Side-chain substitutions in a nanobody against L-rhamnose mutarotase

The target, L-rhamnose mutarotase: MERVCFLLRVRADRLDEYRERHRAVWSEMREALVECGWGNYTLFLRADGLLVGYLECEDFAAAQRCMEARAVNARWQAEMAPFFELPTGDRPGSDPAAPGRGAEEAAGTVFERLEEVFHLA

The starting nanobody, numbered sequentially like the target: QVQLQESGGGLVQPGGSLRLSCAASGFTVNSSTMNWVRQAPGEGREWVSSIGSFLNKLYYADSVKGRFTIARDNVKNTLYLLMDSLKSDDTAVYYCAREDPTDDPPEPPEISWGQGTQVTVSS

In silico complex, binder last:
Amino acid sequence: MERVCFLLRVRADRLDEYRERHRAVWSEMREALVECGWGNYTLFLRADGLLVGYLECEDFAAAQRCMEARAVNARWQAEMAPFFELPTGDRPGSDPAAPGRGAEEAAGTVFERLEEVFHLA
Amino acid sequence: QVQLQESGGGLVQPGGSLRLSCAASGFTVNSSTMNWVRQAPGEGREWVSSIGSFLNKLYYADSVKGRFTIARDNVKNTLYLLMDSLKSDDTAVYYCAREDPTDDPPEPPEISWGQGTQVTVSS
């Protein structure tokens, strides 16, 4: 079993609508998350747009790939795209000399998985 | 109708850089897992990199880690591959590919392909 905590950024100028959309997450989307093993999945939103996510799963990489294959996820993500800060996408090719970037860090996104440092059962 | 159009290929010297683009229509690039796949002359297709549609997970083949960067721009609806430190064995046609989501899990997604853009690394 894995416990996963991650960070994302929601556009500060779209926070109220983001909250509204999550009051009634589609039933088909909730079913897909359950079927893909997303347990105790909780999103917390700070007033400046920092989004903190928590979940429990057997295998986070597999849980992600499962959701990526689902048509409901494609529809949901198309609706959610306006709420997230664009990855700087980092102008691919505009500054190829950027040193020290790892593959995950090179995504141009704010997604960051945090390290678990304490757990009480 | 899903359409994918690659561009940005060309001739470059070893050690050089290129940026590939894949303009998409008929879907939003953030709603599907997007891939770069390459094919050298006389060889099969080799997966290069992917960006996932859930939490933006990035995936790279070992042969390109640290040299290539995948990214997308949801405003322009475009997928990118930034290629640095190019080597002669990076010479290939590079394809953009979309994994079409399914309503029938666990059926594998079907793949939609672009027409490709040629990258040639030569002194």
């Amino acid at each position: 079993m894995e416990r996963v905590c991650f960070l994302l950024r929601v556009r500060a100028d779209r926070l109220d609508e983001y909250r509204e959309r999550h009051r009634a997450v589609w039933s088909e989307m909730r079913e897909a998350l359950v079927e893909c093993g997303w347990g105790n999945y909780t999103l917390f939103l700070r007033a400046d747009g920092l989004l903190v996510g928590y979940l429990e799963c057997e295998d986070f990489a597999a849980a992600q790939r499962c959701m990526e294959a689902r048509a409901v996820n494609a529809r949901w993500q198309a609706e959610m795209a306006p709420f997230f800060e664009l990855p700087t996408g980092d102008r691919p090719g505009s500054d190829p000399a950027a040193p020290g970037r790892g593959a995950e860090e090179a995504a141009g996104t704010v997604f960051e998985r945090l390290e678990e440092v304490f757990h009480l059962a | 109708q899903v359409q994918l159009q690659e561009s940005g290929g060309g001739l470059v010297q070893p050690g050089g850089s290129l940026r590939l683009s894949c303009a998409a229509s008929g879907f939003t690039v953030n709603s599907s897992t997007m891939n770069w796949v390459r094919q050298a002359p006389g060889e099969g297709r080799e997966w290069v990199s992917s960006i996932g549609s859930f939490l933006n997970k990035l995936y790279y083949a070992d042969s390109v880690k640290g040299r290539f960067t995948i990214a997308r721009d949801n405003v322009k609806n475009t997928l990118y591959l930034l290629m640095d430190s190019l080597k002669s064995d990076d010479t290939a046609v590079y394809y953009c590919a979309r994994e079409d989501p399914t309503d029938d899990p666990p059926e594998p997604p079907e793949i939609s392909w672009g027409q490709g853009t040629q990258v040639t690394v030569s002194s």

All structures and binding effects described here were predicted by computation, and none was measured.

1. The first step put tyrosine in place of the binder's Asn56, a CDR2 residue that grazed target Thr109. Between the variant and the starting design, which served as the reference, neither was predicted to be clearly the better binder. Tyr56 formed a hydrogen bond to target Gln77 without evident benefit, and the substitution was not kept.

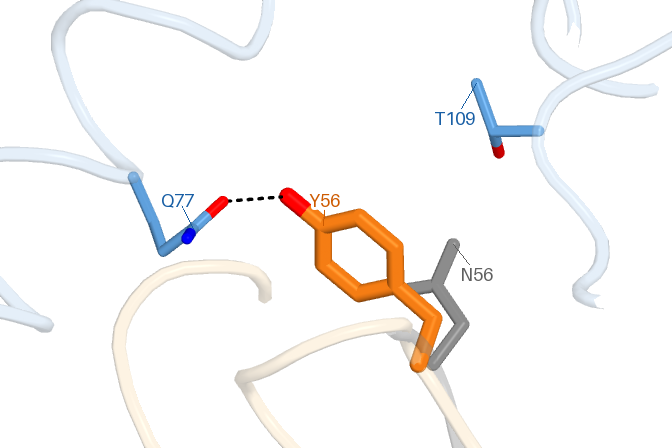
Tyrosine (orange) in place of Asn56 (gray), with target Gln77 and Thr109 in blue. Each close-up shows one of several predicted models, with close polar atoms joined by dashes; a bond that most other predictions lack is treated as absent in the text.

2. Phenylalanine went in place of Ser31 in CDR1, and isoleucine in place of Phe54 in CDR2. Ser31 had rested against target Ala74, and Phe54 against target Leu33, Trp38, Met67 and Asn73. The pair was predicted to leave the nanobody binding far less tightly, and was dropped. No reliable complex emerged. Lost aromatic packing at 54 or crowding at 31 could have been responsible.

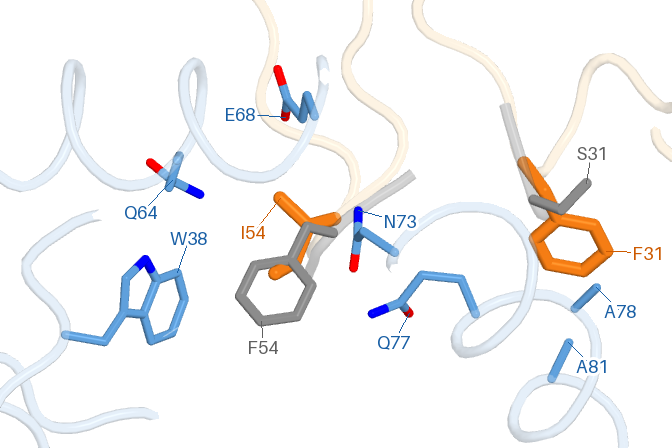
Isoleucine in place of Phe54 and phenylalanine in place of Ser31, with target residues including Trp38, Asn73 and Gln77.

3. Valine was tried in place of Thr102, whose CDR3 backbone hydrogen-bonded to the backbone of target Ala69 and Ala71. So edited, the nanobody was expected to bind about as strongly, and the reference stood. Both bonds survived, presumably because they did not require the threonine hydroxyl, although binder Pro101 lost its contact with target Ala71.

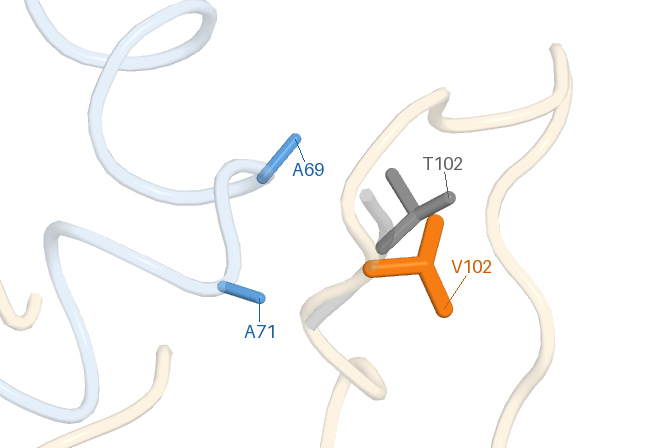
Valine in place of Thr102, with target Ala69 and Ala71.

4. This step combined glycine in place of Leu55 with threonine in place of Lys57, both in CDR2. Leu55 had nestled among target Phe6, Trp38, Phe60 and Phe111, while Lys57 only brushed target Gln64 and Glu68. The combination was predicted to be highly detrimental to binding and was set aside. The variant could not be placed with confidence. Glycine would plausibly have left the aromatic pocket empty, but this step alone could not separate the two substitutions.

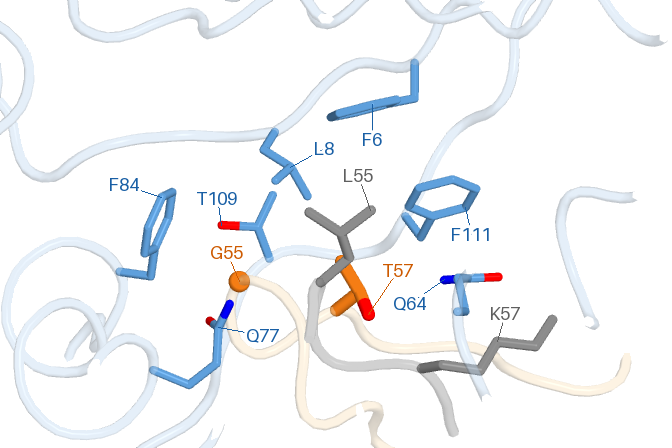
Glycine in place of Leu55 and threonine in place of Lys57, with target residues including Phe6, Gln64 and Phe111.

5. Glutamate was put in place of Thr33 in CDR1, and methionine in place of Asp103 in CDR3. Thr33 had hydrogen-bonded to target Glu68; Asp103 had formed a salt bridge with target Arg75 while lying near the like charge of target Glu28. These substitutions were expected to weaken the complex and were not kept. The new contacts were uncertain, but repulsion between Glu33 and target Glu68, or loss of the salt bridge, may have contributed.

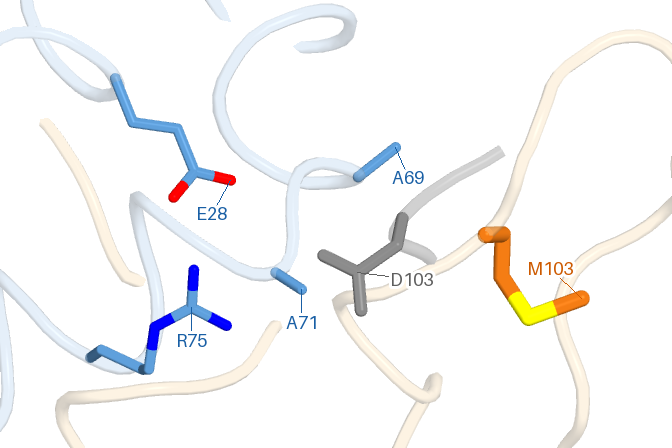
Methionine in place of Asp103, overlaid on the reference pose, with target Glu28, Ala69, Ala71 and Arg75.

6. Phenylalanine in place of Gly52, a CDR2 residue in faint contact with target Glu68, was paired with isoleucine in place of Asp103, the partner of target Arg75. Predicted affinity fell, and the reference stood. The model gave no dependable binding position. A ring may not have fitted where glycine had been, and isoleucine could not form a salt bridge.

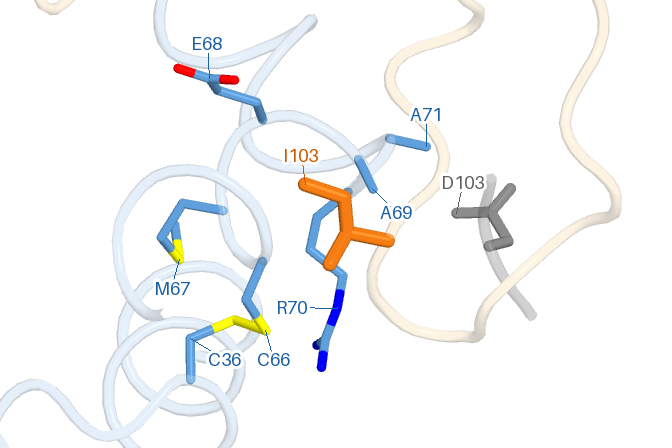
Isoleucine in place of Asp103, overlaid on the reference pose, with target residues including Ala69, Arg70 and Ala71.

7. Aspartate went in place of the binder's Asn56, which lightly touched target Thr109. Of the reference and the variant, neither came out clearly ahead in computed binding, so asparagine stayed. Asp56 made no lasting contact, though binder Lys57 settled against target Gln64. Together with step 1, this suggested a tolerant position.

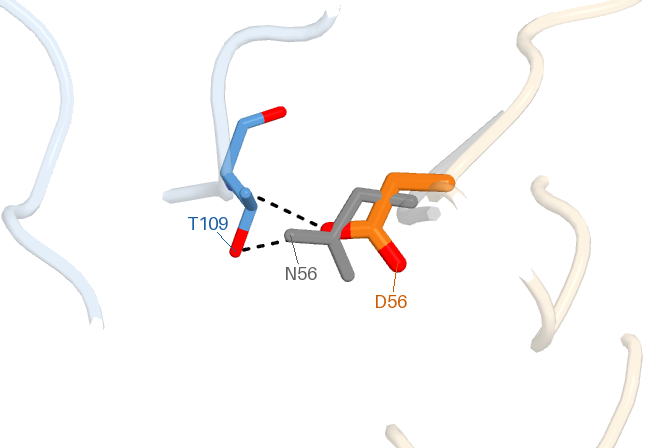
Aspartate in place of Asn56, with target Thr109.

8. Asparagine was put in place of Leu55, the occupant of the target's aromatic pocket, and glutamine in place of Lys57, which skimmed target Gln64 and Glu68. The prediction was for much looser binding, and both were discarded. No trustworthy pose was found. A polar amide would probably be costly to bury among aromatic rings, although its effect was not isolated.

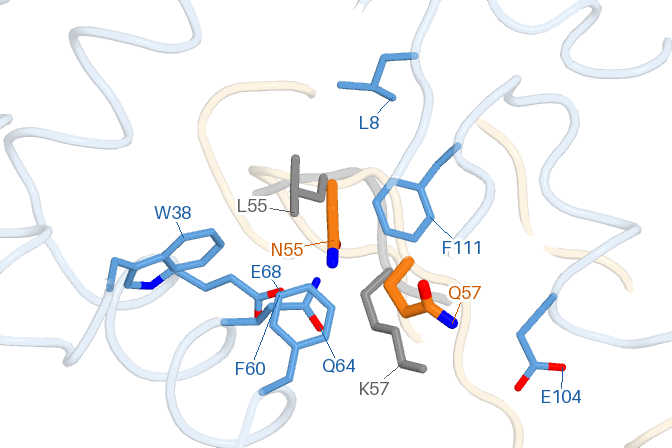
Asparagine in place of Leu55 and glutamine in place of Lys57, overlaid on the reference pose, with target residues including Trp38, Phe60, Gln64 and Glu68.

9. Methionine alone was tried in place of Leu55, which lay against target Phe6, Trp38, Phe60 and Phe111. With this substitution the nanobody was expected to bind less strongly, so leucine remained. The variant's contacts could not be established. Since methionine is also hydrophobic, the pocket seemed to prefer leucine's branched shape to a longer, more flexible chain.

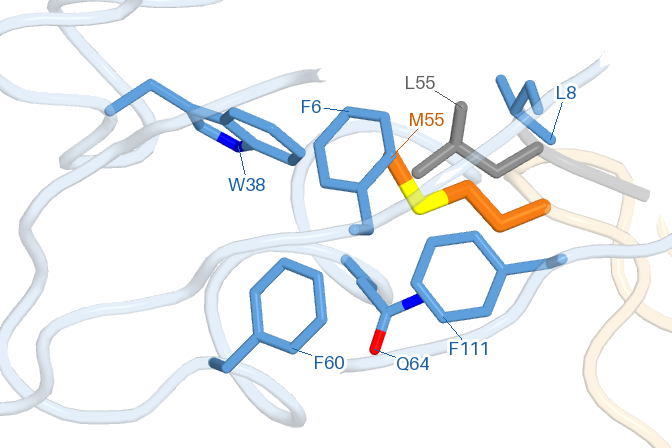
Methionine in place of Leu55, with target residues including Phe6, Trp38, Phe60 and Phe111.

10. Isoleucine went in place of Leu58, a CDR2 residue that just reached target Glu104. The substitution was predicted to be roughly neutral for binding and was not adopted. Ile58 had no persistent contact, while the binder's framework residue Leu82 gained one with target Pro99. Position 58 probably lay too near the edge for branching to matter.

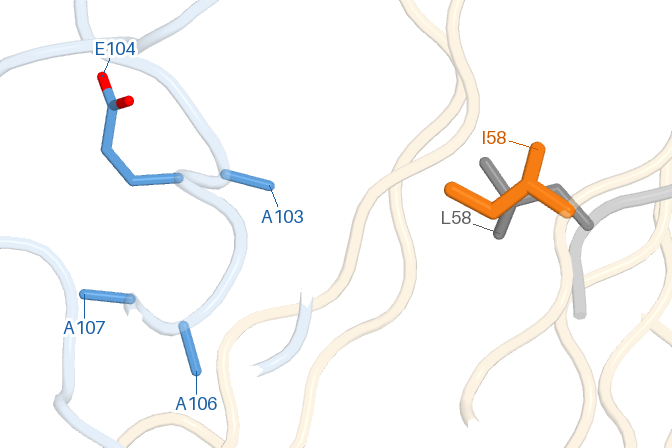
Isoleucine in place of Leu58, with target Ala103, Glu104, Ala106 and Ala107.

11. Tryptophan was put in place of Phe54, which fitted against target Leu33, Trp38, Met67 and Asn73. This was expected to weaken the complex, and phenylalanine was retained. The variant had no well-defined placement. Aromatic character alone was apparently insufficient, perhaps because the larger indole overfilled the site.

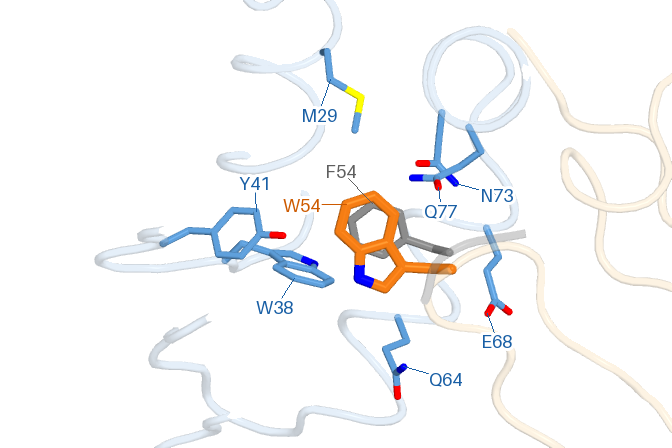
Tryptophan in place of Phe54, with target residues including Met29, Trp38 and Asn73.

12. Lysine in place of Phe54 was combined with tyrosine in place of Thr102. The old residues had engaged, respectively, the hydrophobic site around target Trp38 and the backbone of target Ala69 and Ala71. Computed affinity dropped sharply, and the reference stood. The complex could not be modelled reliably. Burying a charge at 54 was a likely penalty, though the bulk of Tyr102 could also have mattered.

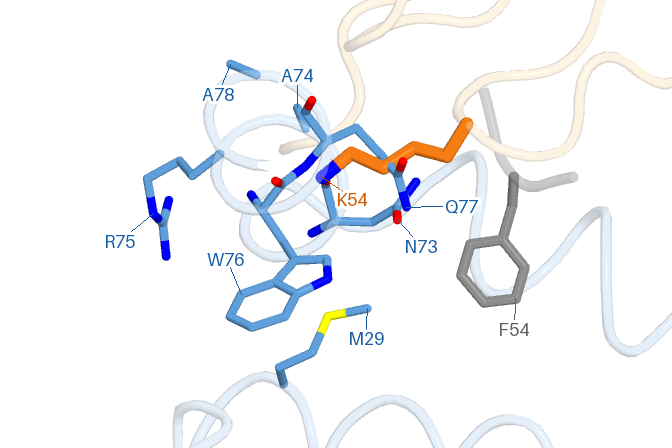
Lysine in place of Phe54, overlaid on the reference pose, with target residues including Met29, Asn73 and Trp76.

13. Threonine alone went in place of Lys57, which made only glancing contact with target Gln64 and Glu68. Of the two designs, the variant was predicted to be by far the better binder, and it became the reference. Thr57 hydrogen-bonded to target Gln64, binder Leu55 gained packing against that same residue, and framework Tyr80 met target Ala97. The short hydroxyl-bearing side chain probably let CDR2 sit more snugly. This also pointed to Gly55 as the source of the loss in step 4.

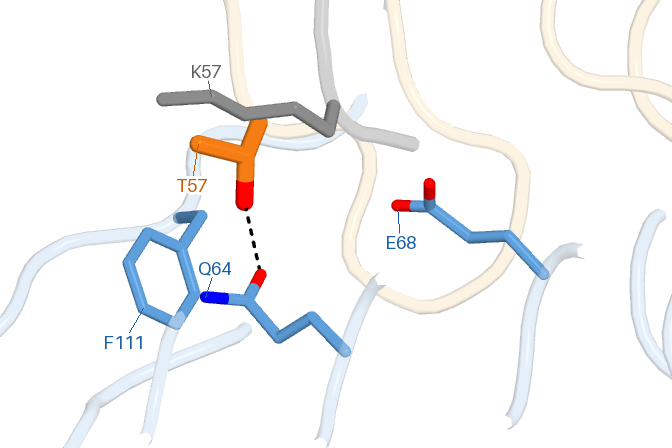
Threonine in place of Lys57, with target Gln64, Glu68 and Phe111.

14. On the new reference, lysine was put in place of Ser53, a CDR2 residue hydrogen-bonded to target Asn73. The nanobody was predicted to bind far less tightly, and serine was kept. No convincing complex was obtained. The long, charged chain probably forfeited the hydrogen bond and crowded the loop beside binder Phe54.

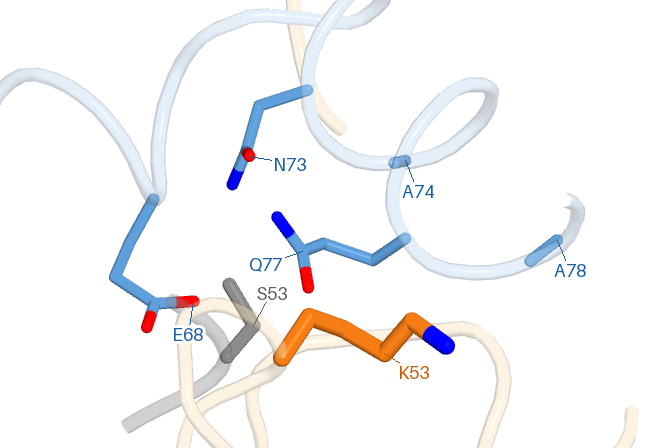
Lysine in place of Ser53, with target residues including Asn73, Ala74 and Gln77.

15. Glycine in place of Asn56, which grazed target Thr109, was paired with valine in place of Thr102, the backbone partner of target Ala69 and Ala71. So edited, the nanobody was expected to bind more strongly, and it became the reference. Gly56 lightly touched target Phe111, and Val102 kept the backbone bonds. Elsewhere in the binder, Pro105 gained contact with target Ala69 as Pro109 lost it, and Pro101 no longer lay against target Arg70 and Ala71. These shifts did not clearly explain the gain. Glycine may have eased the CDR2 turn, since valine alone had been neutral in step 3, but neither substitution was tested singly alongside Thr57.

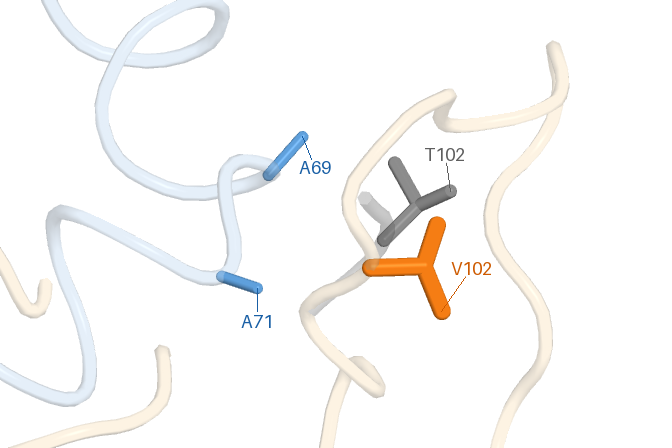
Valine in place of Thr102, shown with target Ala69 and Ala71.

The best design carried Gly56, Thr57 and Val102. It had a confidently modelled interface and was predicted to bind far better than the starting nanobody.

Its sequence: QVQLQESGGGLVQPGGSLRLSCAASGFTVNSSTMNWVRQAPGEGREWVSSIGSFLGTLYYADSVKGRFTIARDNVKNTLYLLMDSLKSDDTAVYYCAREDPVDDPPEPPEISWGQGTQVTVSS

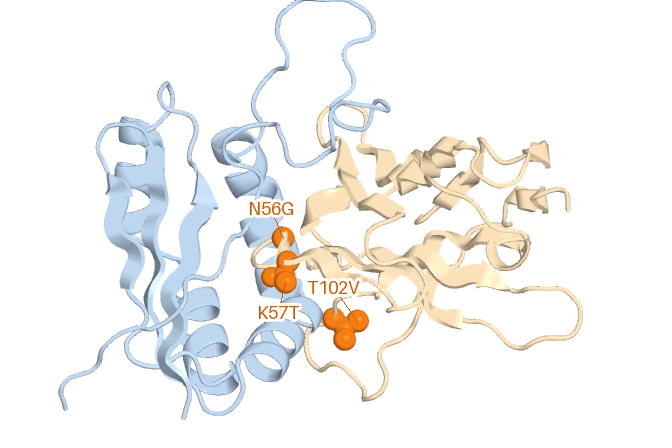
The final complex, with the target pale blue, the binder pale orange and the side chains that differ from the start as orange spheres.

Against this target, the predictions favored a binder anchored by CDR2, with phenylalanine at 54 against target Met29, Leu33, Trp38 and Met67, and leucine at 55 among target Phe6, Trp38, Phe60 and Phe111. Small hydroxyl-bearing residues suited the flanks: Ser53 for target Asn73, and Thr57 for target Gln64. Binder positions 56 and 58 were more forgiving, with glycine at 56 part of the best combination. CDR1 supplied hydrogen bonds from Asn30 to the backbone of target Gln77 and from Thr33 to target Glu68, while CDR3 paired its backbone with target Ala69 and Ala71 through either threonine or valine at 102.

The predictions disfavored lysine at 53 and even conservative replacement of the anchors, namely tryptophan at 54 or methionine at 55. Polar anchors, glycine at 55, bulk at 31 or 52, an acid at 33 and hydrophobic residues at 103 also appeared best avoided, although those warnings came only from paired substitutions.